Antibody replacements at the MJ0905 interface

A methionine near the N-terminus, lying between an aspartate and an arginine, marked the site on MJ0905, an uncharacterized protein from Methanocaldococcus jannaschii. All structures and binding outcomes here were computed, and none was tested by experiment.

Target sequence: MSLAFIDPMIIRSLNKSKLRKKILYLLYKMYPHGIYLSEISRRVRSDPSNVLGCLKGMNGRYNGHFSLIELGLVECVERGGVKIYKLTDYGKKIVEVLKDQDSDFIESLRW

Starting antibody Fv: VH: QVQLVQSGAEVKKPGASVKVSCKASGYTFTDHEMHWVRQAPGQGLEWMGYIFPDDGLTKYNEKFKGKATMTSDTSASTAYMELSSLRSDDTAVYYCARPKNSPRGLAYWGQGTTVTVSS VL: DIVMTQSPSTLSASVGDRVTITCKASQSILRLLAWYQQKPGKAPKLLISDASTLQSGVPSRFSGSGSGTEFTLTISSLQPDDFATYFCQQYFLIPWTFGQGTKLEIK

Computed backbone of the complex, before any changes:
């Protein structure tokens, strides 16, 4: 799958935040397993509120900046009343293309 | 309430151009991309591309590159699609459409603009 | 381009019937598929996104299923308002493409 066939809105939304890219890549490494908000927050070293904003969005809509769940890259699964976040099959394919074909994506993962 | 209101029907001769408008209301115009979809008489639907009004980002179906030009005027909350060098096989209904919160399902549609190209 | 093929092209049915419309993709599109209803002279109406997610205001007799290359739209008990043309659409790869349509007619 070539970067040219990916919806540019995905690339645009990811380029608004290094945190979104870091979360996306973390969930890629954990695929097919999900992880809790608090663990995501700890691993990417960002407050849970900022992480949740990247995953689900803020109150109201982003101004053309869709969250990872709205883009269809991440899903939230509830098990026993506890929420976990995991990469979708679509998200996995997108990350694989970005890893191979988008140098800005790789550079943003540098610490 | 989201509304997309398109300009009226057009009759054109081959070689002319046409510019279809789509006026949006009921939401913040710059928050969503605007898609264009065509339907030739008695035919199915074809995705033509979209424009994102916030920064003018466009994506075209390669089939319509060079034929269609998508623009927007944020002060008027209006998207435009211009078709150039019209031919008889450009005769179709042209729709503007917008996704809801899921960016890929087209939840809101204009009423359509019929463009007829005949000599 | 991903080709979306619907079957049947035309379907005749009576009020109360259970009907099923099939959409096949030329390659896997995961679950990135929408279903639309269109009546003559009107714009399409979104029924289902992500293969199975029913849109707000759409009657519960409509349902969608499938993943990969094969998808179905089912109307559990056909109503007079349901006679229309139905389209599937993939949004996995650009260009996004529609099926050729299935016309649902009264028997």
């Amino acid at each position: 799958m070539s970067l040219a066939f990916i919806d540019p809105m995905i690339i645009r939304s990811l380029n608004k935040s290094k945190l979104r890219k870091k979360i996306l890549y973390l969930l890629y490494k954990m695929y097919p397993h999900g992880i809790y908000l608090s663990e995501i927050s700890r691993r990417v070293r960002s407050d849970p509120s900022n992480v949740l904003g990247c995953l689900k969005g803020m109150n109201g809509r982003y101004n053309g900046h869709f969250s990872l769940i709205e883009l269809g890259l991440v899903e939230c699964v509830e098990r026993g009343g506890v929420k976990i976040y995991k990469l979708t099959d679509y998200g996995k394919k997108i990350v694989e293309v970005l890893k191979d074909q988008d140098s800005d994506f790789i550079e943003s993962l540098r610490w | 309430q989201v509304q997309l209101v398109q300009s009226g029907a057009e009759v054109k001769k081959p070689g002319a151009s046409v510019k279809v408008s789509c006026k949006a209301s009921g939401y913040t115009f710059t928050d969503h991309e605007m898609h264009w979809v065509r339907q030739a008489p008695g035919q199915g639907l074809e995705w033509m591309g979209y424009i994102f009004p916030d920064d003018g980002l466009t994506k075209y179906n390669e089939k319509f590159k060079g034929k269609a030009t998508m623009t927007s005027d944020t002060s008027a909350s209006t998207a435009y699609m211009e078709l150039s060098s019209l031919r008889s096989d450009d005769t179709a209904v042209y729709y503007c459409a917008r996704p809801k919160n899921s960016p890929r399902g087209l939840a809101y549609w204009g009423q359509g603009t019929t463009v007829t190209v005949s000599s | 381009d991903i080709v979306m093929t619907q079957s049947p092209s035309t379907l005749s049915a009576s009020v109360g019937d259970r009907v099923t419309i099939t959409c096949k993709a030329s390659q896997s599109i995961l679950r990135l598929l929408a279903w639309y209803q269109q009546k003559p002279g009107k714009a399409p109406k979104l029924l289902i996104s992500d293969a199975s997610t029913l849109q707000s205001g759409v009657p519960s007799r409509f349902s969608g299923s499938g993943s990969g290359t094969e998808f179905t739209l089912t109307i559990s008990s056909l109503q007079p308002d349901d006679f229309a043309t139905y389209f599937c659409q993939q949004y996995f790869l650009i260009p996004w493409t529609f099926g050729q349509g299935t016309k649902l007619e009264i028997k």

H: and L: mark the antibody's heavy and light chains, each numbered sequentially, and unprefixed residues belong to the target. At the start, H:F52 lay against M9, R12 and G64, H:Y50 hydrogen-bonded to D7 and the M9 backbone, and H:D54 and H:D55 formed salt bridges with R12. The light chain covered M1, F5, D7 and the patch around Y90. Each variant was compared with its parent, the best design up to that point.

When introduced into the starting design, H:D31->Y/H:Y50->N/H:D55->E/H:R104->T impaired predicted binding and was dropped. H:Y31 gained contact with Y62, N63 and G64, and H:E55 kept the R12 salt bridge. However, the short H:N50 made neither of the original tyrosine's hydrogen bonds, and the antibody shifted on the target. That loss was a plausible cause, though it was not isolated.

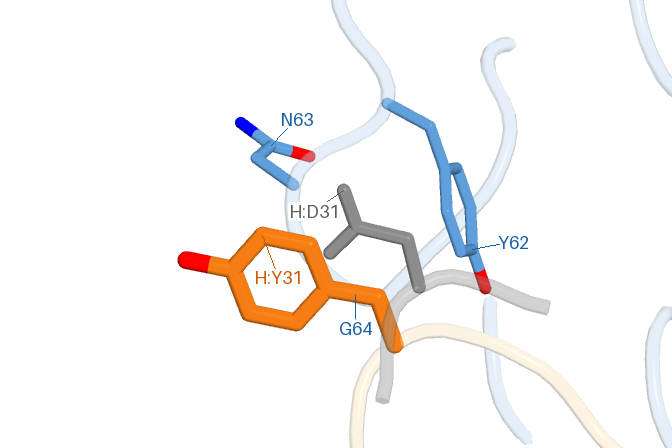
H:D31->Y beside Y62, N63 and G64, with the old side chain gray, the new one orange and target residues blue. Each close-up shows one of several predicted models, with close polar atoms joined by dashes; the discussion ignores those that don't recur across predictions.

Following H:F52->Y/H:D54->Y, predicted affinity increased, and the variant became the parent. H:Y52 kept the phenylalanine's contacts, reached F66 and hydrogen-bonded to the G64 backbone. Position 54 traded its R12 salt bridge for packing against N63 and G64. Glycine leaves its backbone accessible, which may explain why flat, polar-tipped rings suited this stretch.

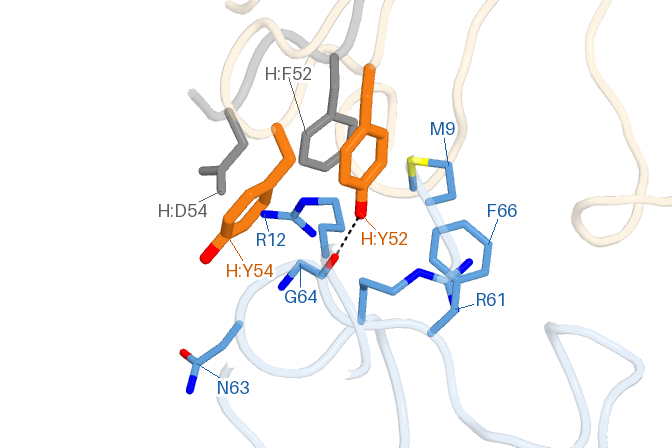
H:F52->Y/H:D54->Y among M9, R12, N63, G64 and F66.

The H:L57->F/H:K100->E/H:P103->V variant was expected to bind slightly more avidly than the parent and was carried forward. H:F57 rested on P8 and R12, which leucine had only grazed. H:E100 made no stable contact, and H:V103 gave up the proline's packing with L71, so the larger ring at H:57 seemed the likeliest contributor.

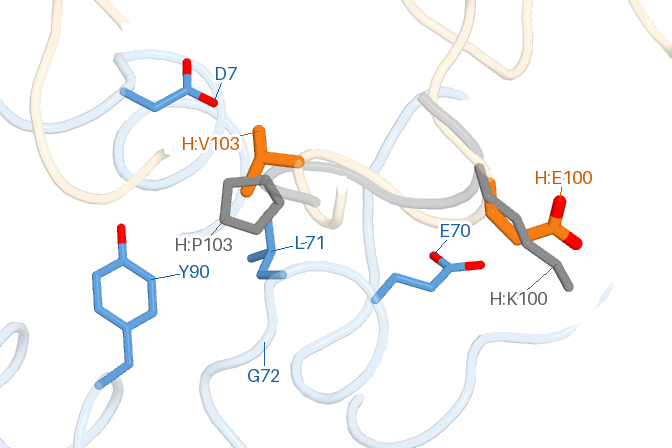
H:P103->V/H:K100->E with D7, E70, L71 and Y90.

In the computational screen, H:D31->G/H:H32->Y/L:L93->A was predicted to leave binding about unchanged, and the parent stayed. R61 gained a hydrogen bond from the H:G31 backbone and contact with the H:Y32 ring, while L:A93 lost most of the leucine's contact with M1 and F5. These effects may have cancelled, or each may have been small.

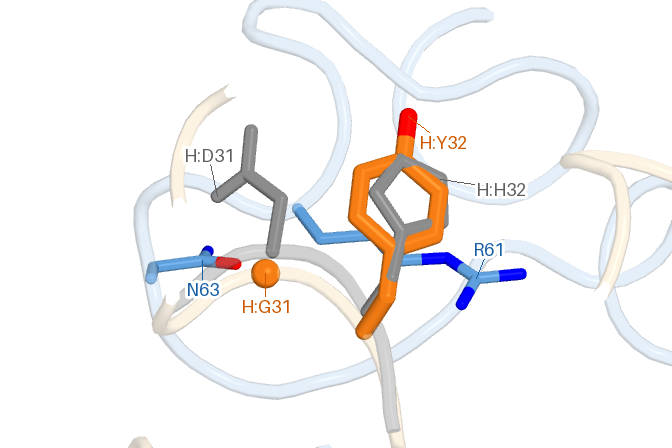
H:D31->G/H:H32->Y near R61 and N63.

Given H:D31->G/H:H32->Y/H:E33->L/H:S102->P, modelled binding rose, and this became the parent. H:G31 and H:Y32 again engaged R61. H:L33 removed a negative charge from beside D7 and settled against M9, while H:P102 extended the serine's F66 contact to M9 and L71. Comparison with the preceding variant pointed to these two nonpolar replacements, presumably through reduced repulsion and better coverage of a hydrophobic patch, although retaining L:L93 may also have mattered.

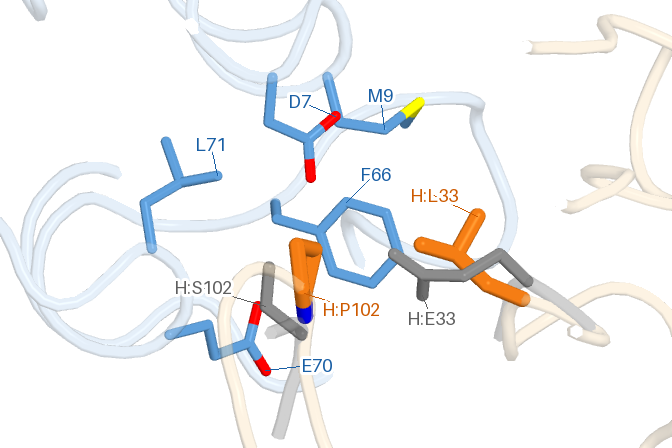
H:S102->P/H:E33->L with D7, M9, F66 and L71.

Taken as a set, H:N101->L/L:L93->A/L:W96->R appeared binding-neutral in the prediction and was not kept. H:L101 exchanged a hydrogen bond to R61 for contact with F66 and stayed against E70. L:A93 again barely reached M1 and F5, and L:R96 formed no lasting pair with D7. The new packing may have offset the losses.

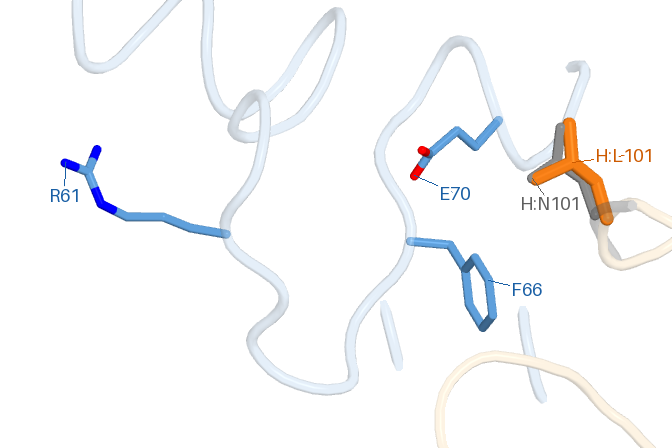
H:N101->L beside R61, F66 and E70.

Introduced into the parent, H:Y52->F/H:E100->S/H:N101->D/H:V103->R impaired computed binding and was discarded. Hydrogen bonds to R61 disappeared at H:52, H:100 and H:101, and H:D101 placed a negative charge beside E70. H:V103 had by now nestled against D7, I10 and Y90; arginine lost I10 but gained a D7 salt bridge and a hydrogen bond to Y90. Repulsion and the loosening around R61 may together have outweighed those gains.

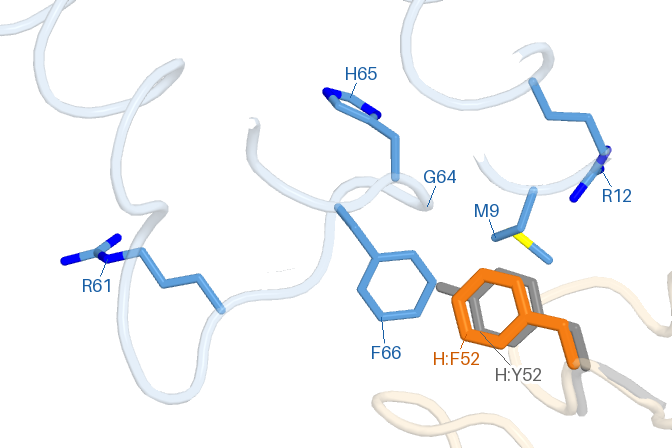
H:Y52->F with M9, R61, G64 and F66.

Following H:N101->L/H:A107->E, predicted affinity was roughly maintained, so the parent remained. Leucine preserved the E70 contact, and H:107 made no stable contact as either residue. Several interactions with R61 vanished while H:Y32 turned to Y62, suggesting that this edge of the interface could rearrange at little cost.

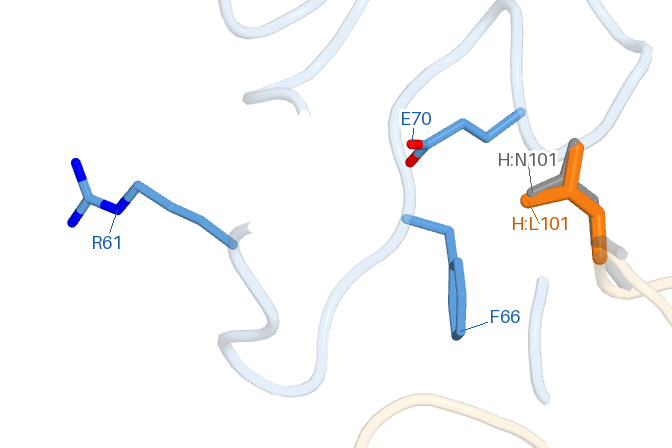
H:N101->L with R61, F66 and E70.

The H:F57->I/H:P102->S/H:V103->R variant was expected to bind less avidly than the parent and was set aside. Isoleucine lost the ring's close fit over P8, M9 and R12, and serine kept only F66 of the proline's partners. H:R103 again paired with D7, but this apparently could not make up for the thinner packing around M9.

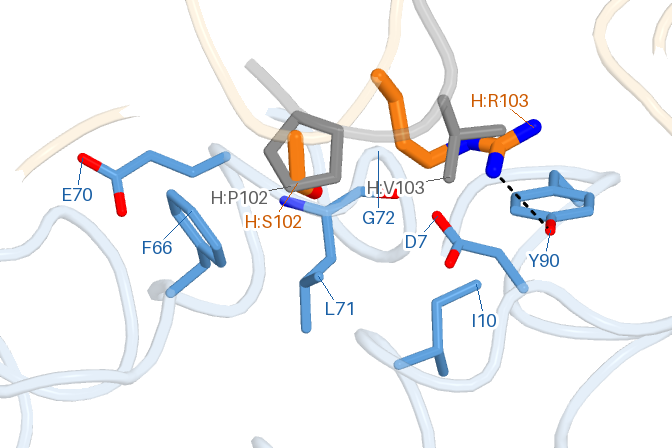
H:V103->R/H:P102->S among D7, I10, F66, L71 and Y90.

In the screen, H:T28->V/H:G31->V/H:E100->D/H:R104->N was predicted to leave binding much the same and was not adopted. H:V31 and H:D100 both retained hydrogen bonds to R61, which came from the backbone and so could survive a change of side chain. H:V31 picked up Y62 as H:V28 withdrew from it, and H:R104 had little contact to lose.

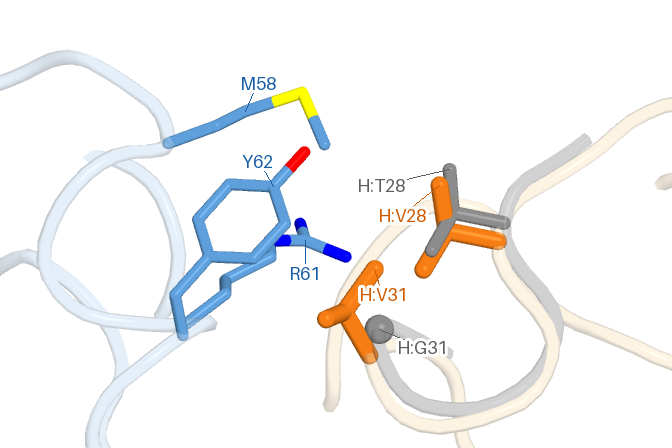
H:G31->V/H:T28->V near M58, R61 and Y62.

Given H:G31->M/H:Y52->F/H:D55->Q, computed binding dropped, and the parent was retained. Hydrogen bonds to R61 were lost at H:31 and H:52, although methionine lay against that arginine. Neutral H:Q55 reduced the R12 salt bridge to a hydrogen bond. Because R61 bonds had proved expendable elsewhere, the missing charge or the missing tyrosine hydroxyl, which could serve other partners, seemed likelier causes.

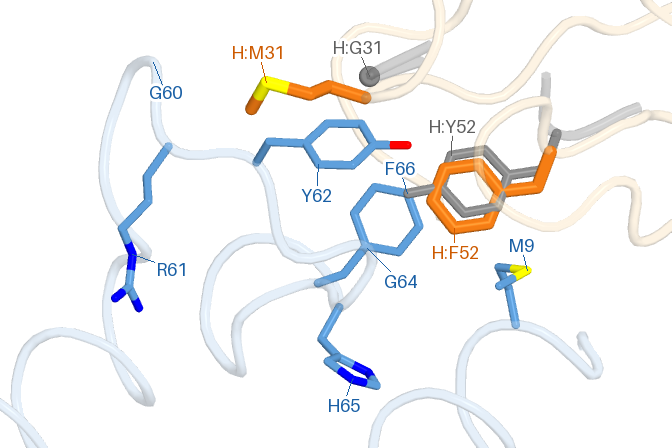
H:Y52->F/H:G31->M with M9, R61, Y62, G64 and F66.

Taken together, H:Y54->D/H:N101->G/H:P102->S appeared to disfavor binding in the model and was dropped. Aspartate lost the ring's coverage of Y62, N63 and G64 without recovering the original R12 salt bridge, and glycine surrendered most of the asparagine's contacts. H:S102 hydrogen-bonded to D7 and the E70 backbone but left M9. New polar bonds again seemed a poor exchange for packing.

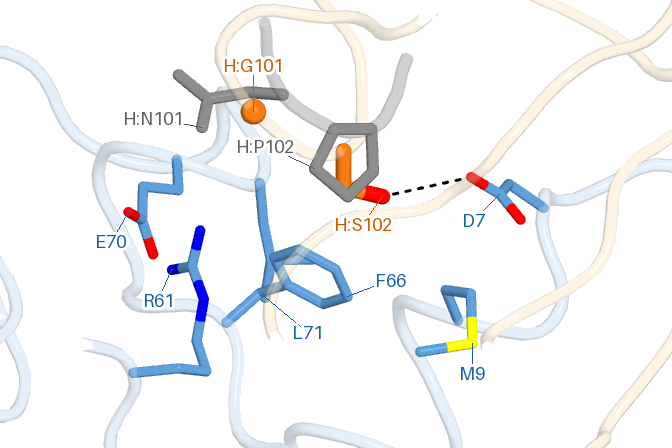
H:P102->S/H:N101->G with D7, M9, R61, F66 and E70.

When placed in the parent, H:Y32->E/H:Y54->S/H:E100->D/H:P102->H impaired predicted binding and was not kept. H:E32 and H:D100 lost contact with R61, and H:S54 offered only a hydrogen bond to N63. Histidine, perhaps too bulky or polar for the proline's place, made no stable contact with M9, F66 or L71. The losses at H:54 and H:102 echoed the preceding variant.

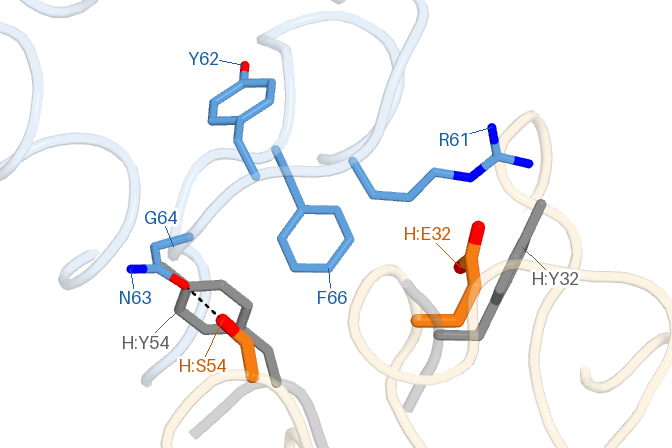
H:Y54->S/H:Y32->E beside R61, Y62, N63, G64 and F66.

Following H:T28->L/H:N101->K/L:W96->K, modelled affinity was about maintained, and the parent stood. H:L28 kept the Y62 contact, while H:K101 formed a salt bridge with E70 and L:K96 formed one with D7. Lost R61 contacts, or the cost of stripping water from the charges, may have absorbed any benefit.

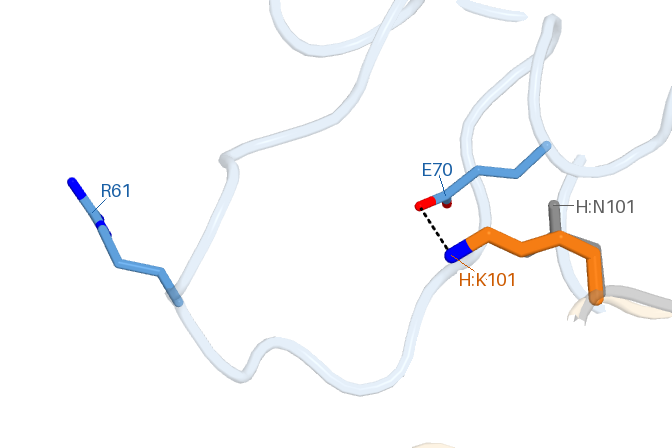
H:N101->K with R61 and E70.

The H:G31->S/H:Y32->H/H:N101->L variant was predicted to bind about as well as the parent and was not carried forward. All three positions let go of R61, while H:S31 met Y62 and H:L101 lay against F66 and E70. Nearby packing again seemed able to stand in for the R61 interactions.

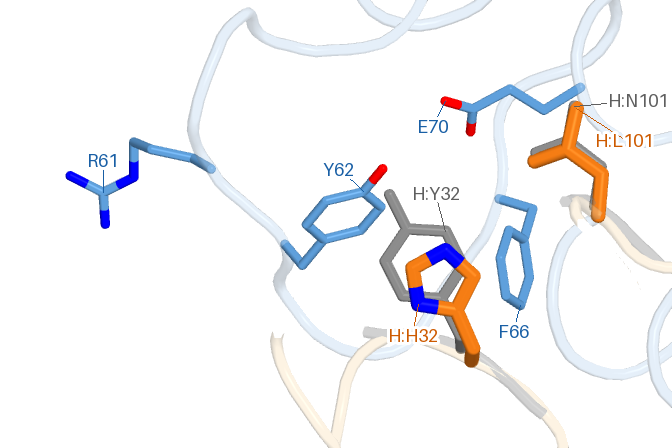
H:N101->L/H:Y32->H near R61, Y62, F66 and E70.

In the screen, H:M34->I/L:R31->K/L:S52->T/L:W96->R was predicted to leave binding essentially unchanged, and the parent stayed. The first three positions had no stable target contact before or after. L:W96 had only brushed D7 and arginine did not engage it, so there was probably little to lose.

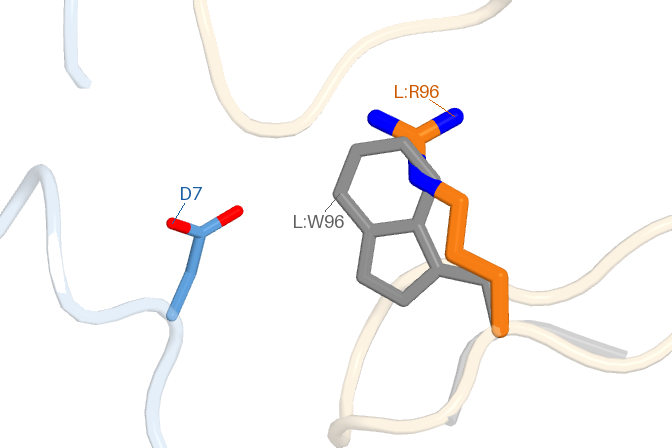
L:W96->R with D7.

The best design overall was the fifth variant, which carried H:D31->G/H:H32->Y/H:E33->L/H:F52->Y/H:D54->Y/H:L57->F/H:K100->E/H:S102->P/H:P103->V relative to the start. It was predicted to bind far better than the starting design, with a confidently modelled interface.

Final sequence: VH: QVQLVQSGAEVKKPGASVKVSCKASGYTFTGYLMHWVRQAPGQGLEWMGYIYPYDGFTKYNEKFKGKATMTSDTSASTAYMELSSLRSDDTAVYYCARPENPVRGLAYWGQGTTVTVSS VL: DIVMTQSPSTLSASVGDRVTITCKASQSILRLLAWYQQKPGKAPKLLISDASTLQSGVPSRFSGSGSGTEFTLTISSLQPDDFATYFCQQYFLIPWTFGQGTKLEIK

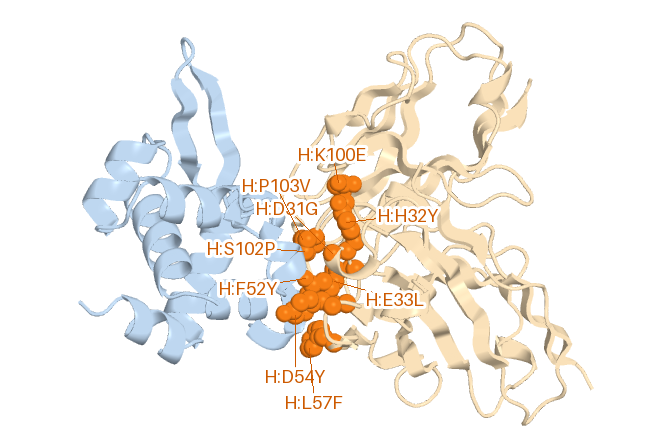
The final complex, with the target pale blue, the antibody pale orange and side chains that differ from the start as orange spheres.

The predictions favored nonpolar cover over P8, M9, F66 and L71, supplied by leucine at H:33, phenylalanine at H:57 and proline at H:102, together with tyrosines at H:52 and H:54 along the stretch around G64. The best design also kept H:Y50 bonded to D7, H:D55 paired with R12, H:V103 against I10 and Y90, and hydrophobic light-chain residues over M1, F5 and Y90. Replacements always came in groups, so these individual preferences remained inferences.

H:28, H:31, L:93 and L:96 appeared tolerant, and H:101 accepted leucine or lysine. The predictions argued against acidic side chains next to D7 or E70, smaller residues in place of the rings at H:50, H:54 and H:57, loss of the H:Y52 hydroxyl, and polar residues at H:102. Added salt bridges to D7 or E70 brought no predicted gain in the variants that carried them, so the favored approach was to preserve close packing before adding charge.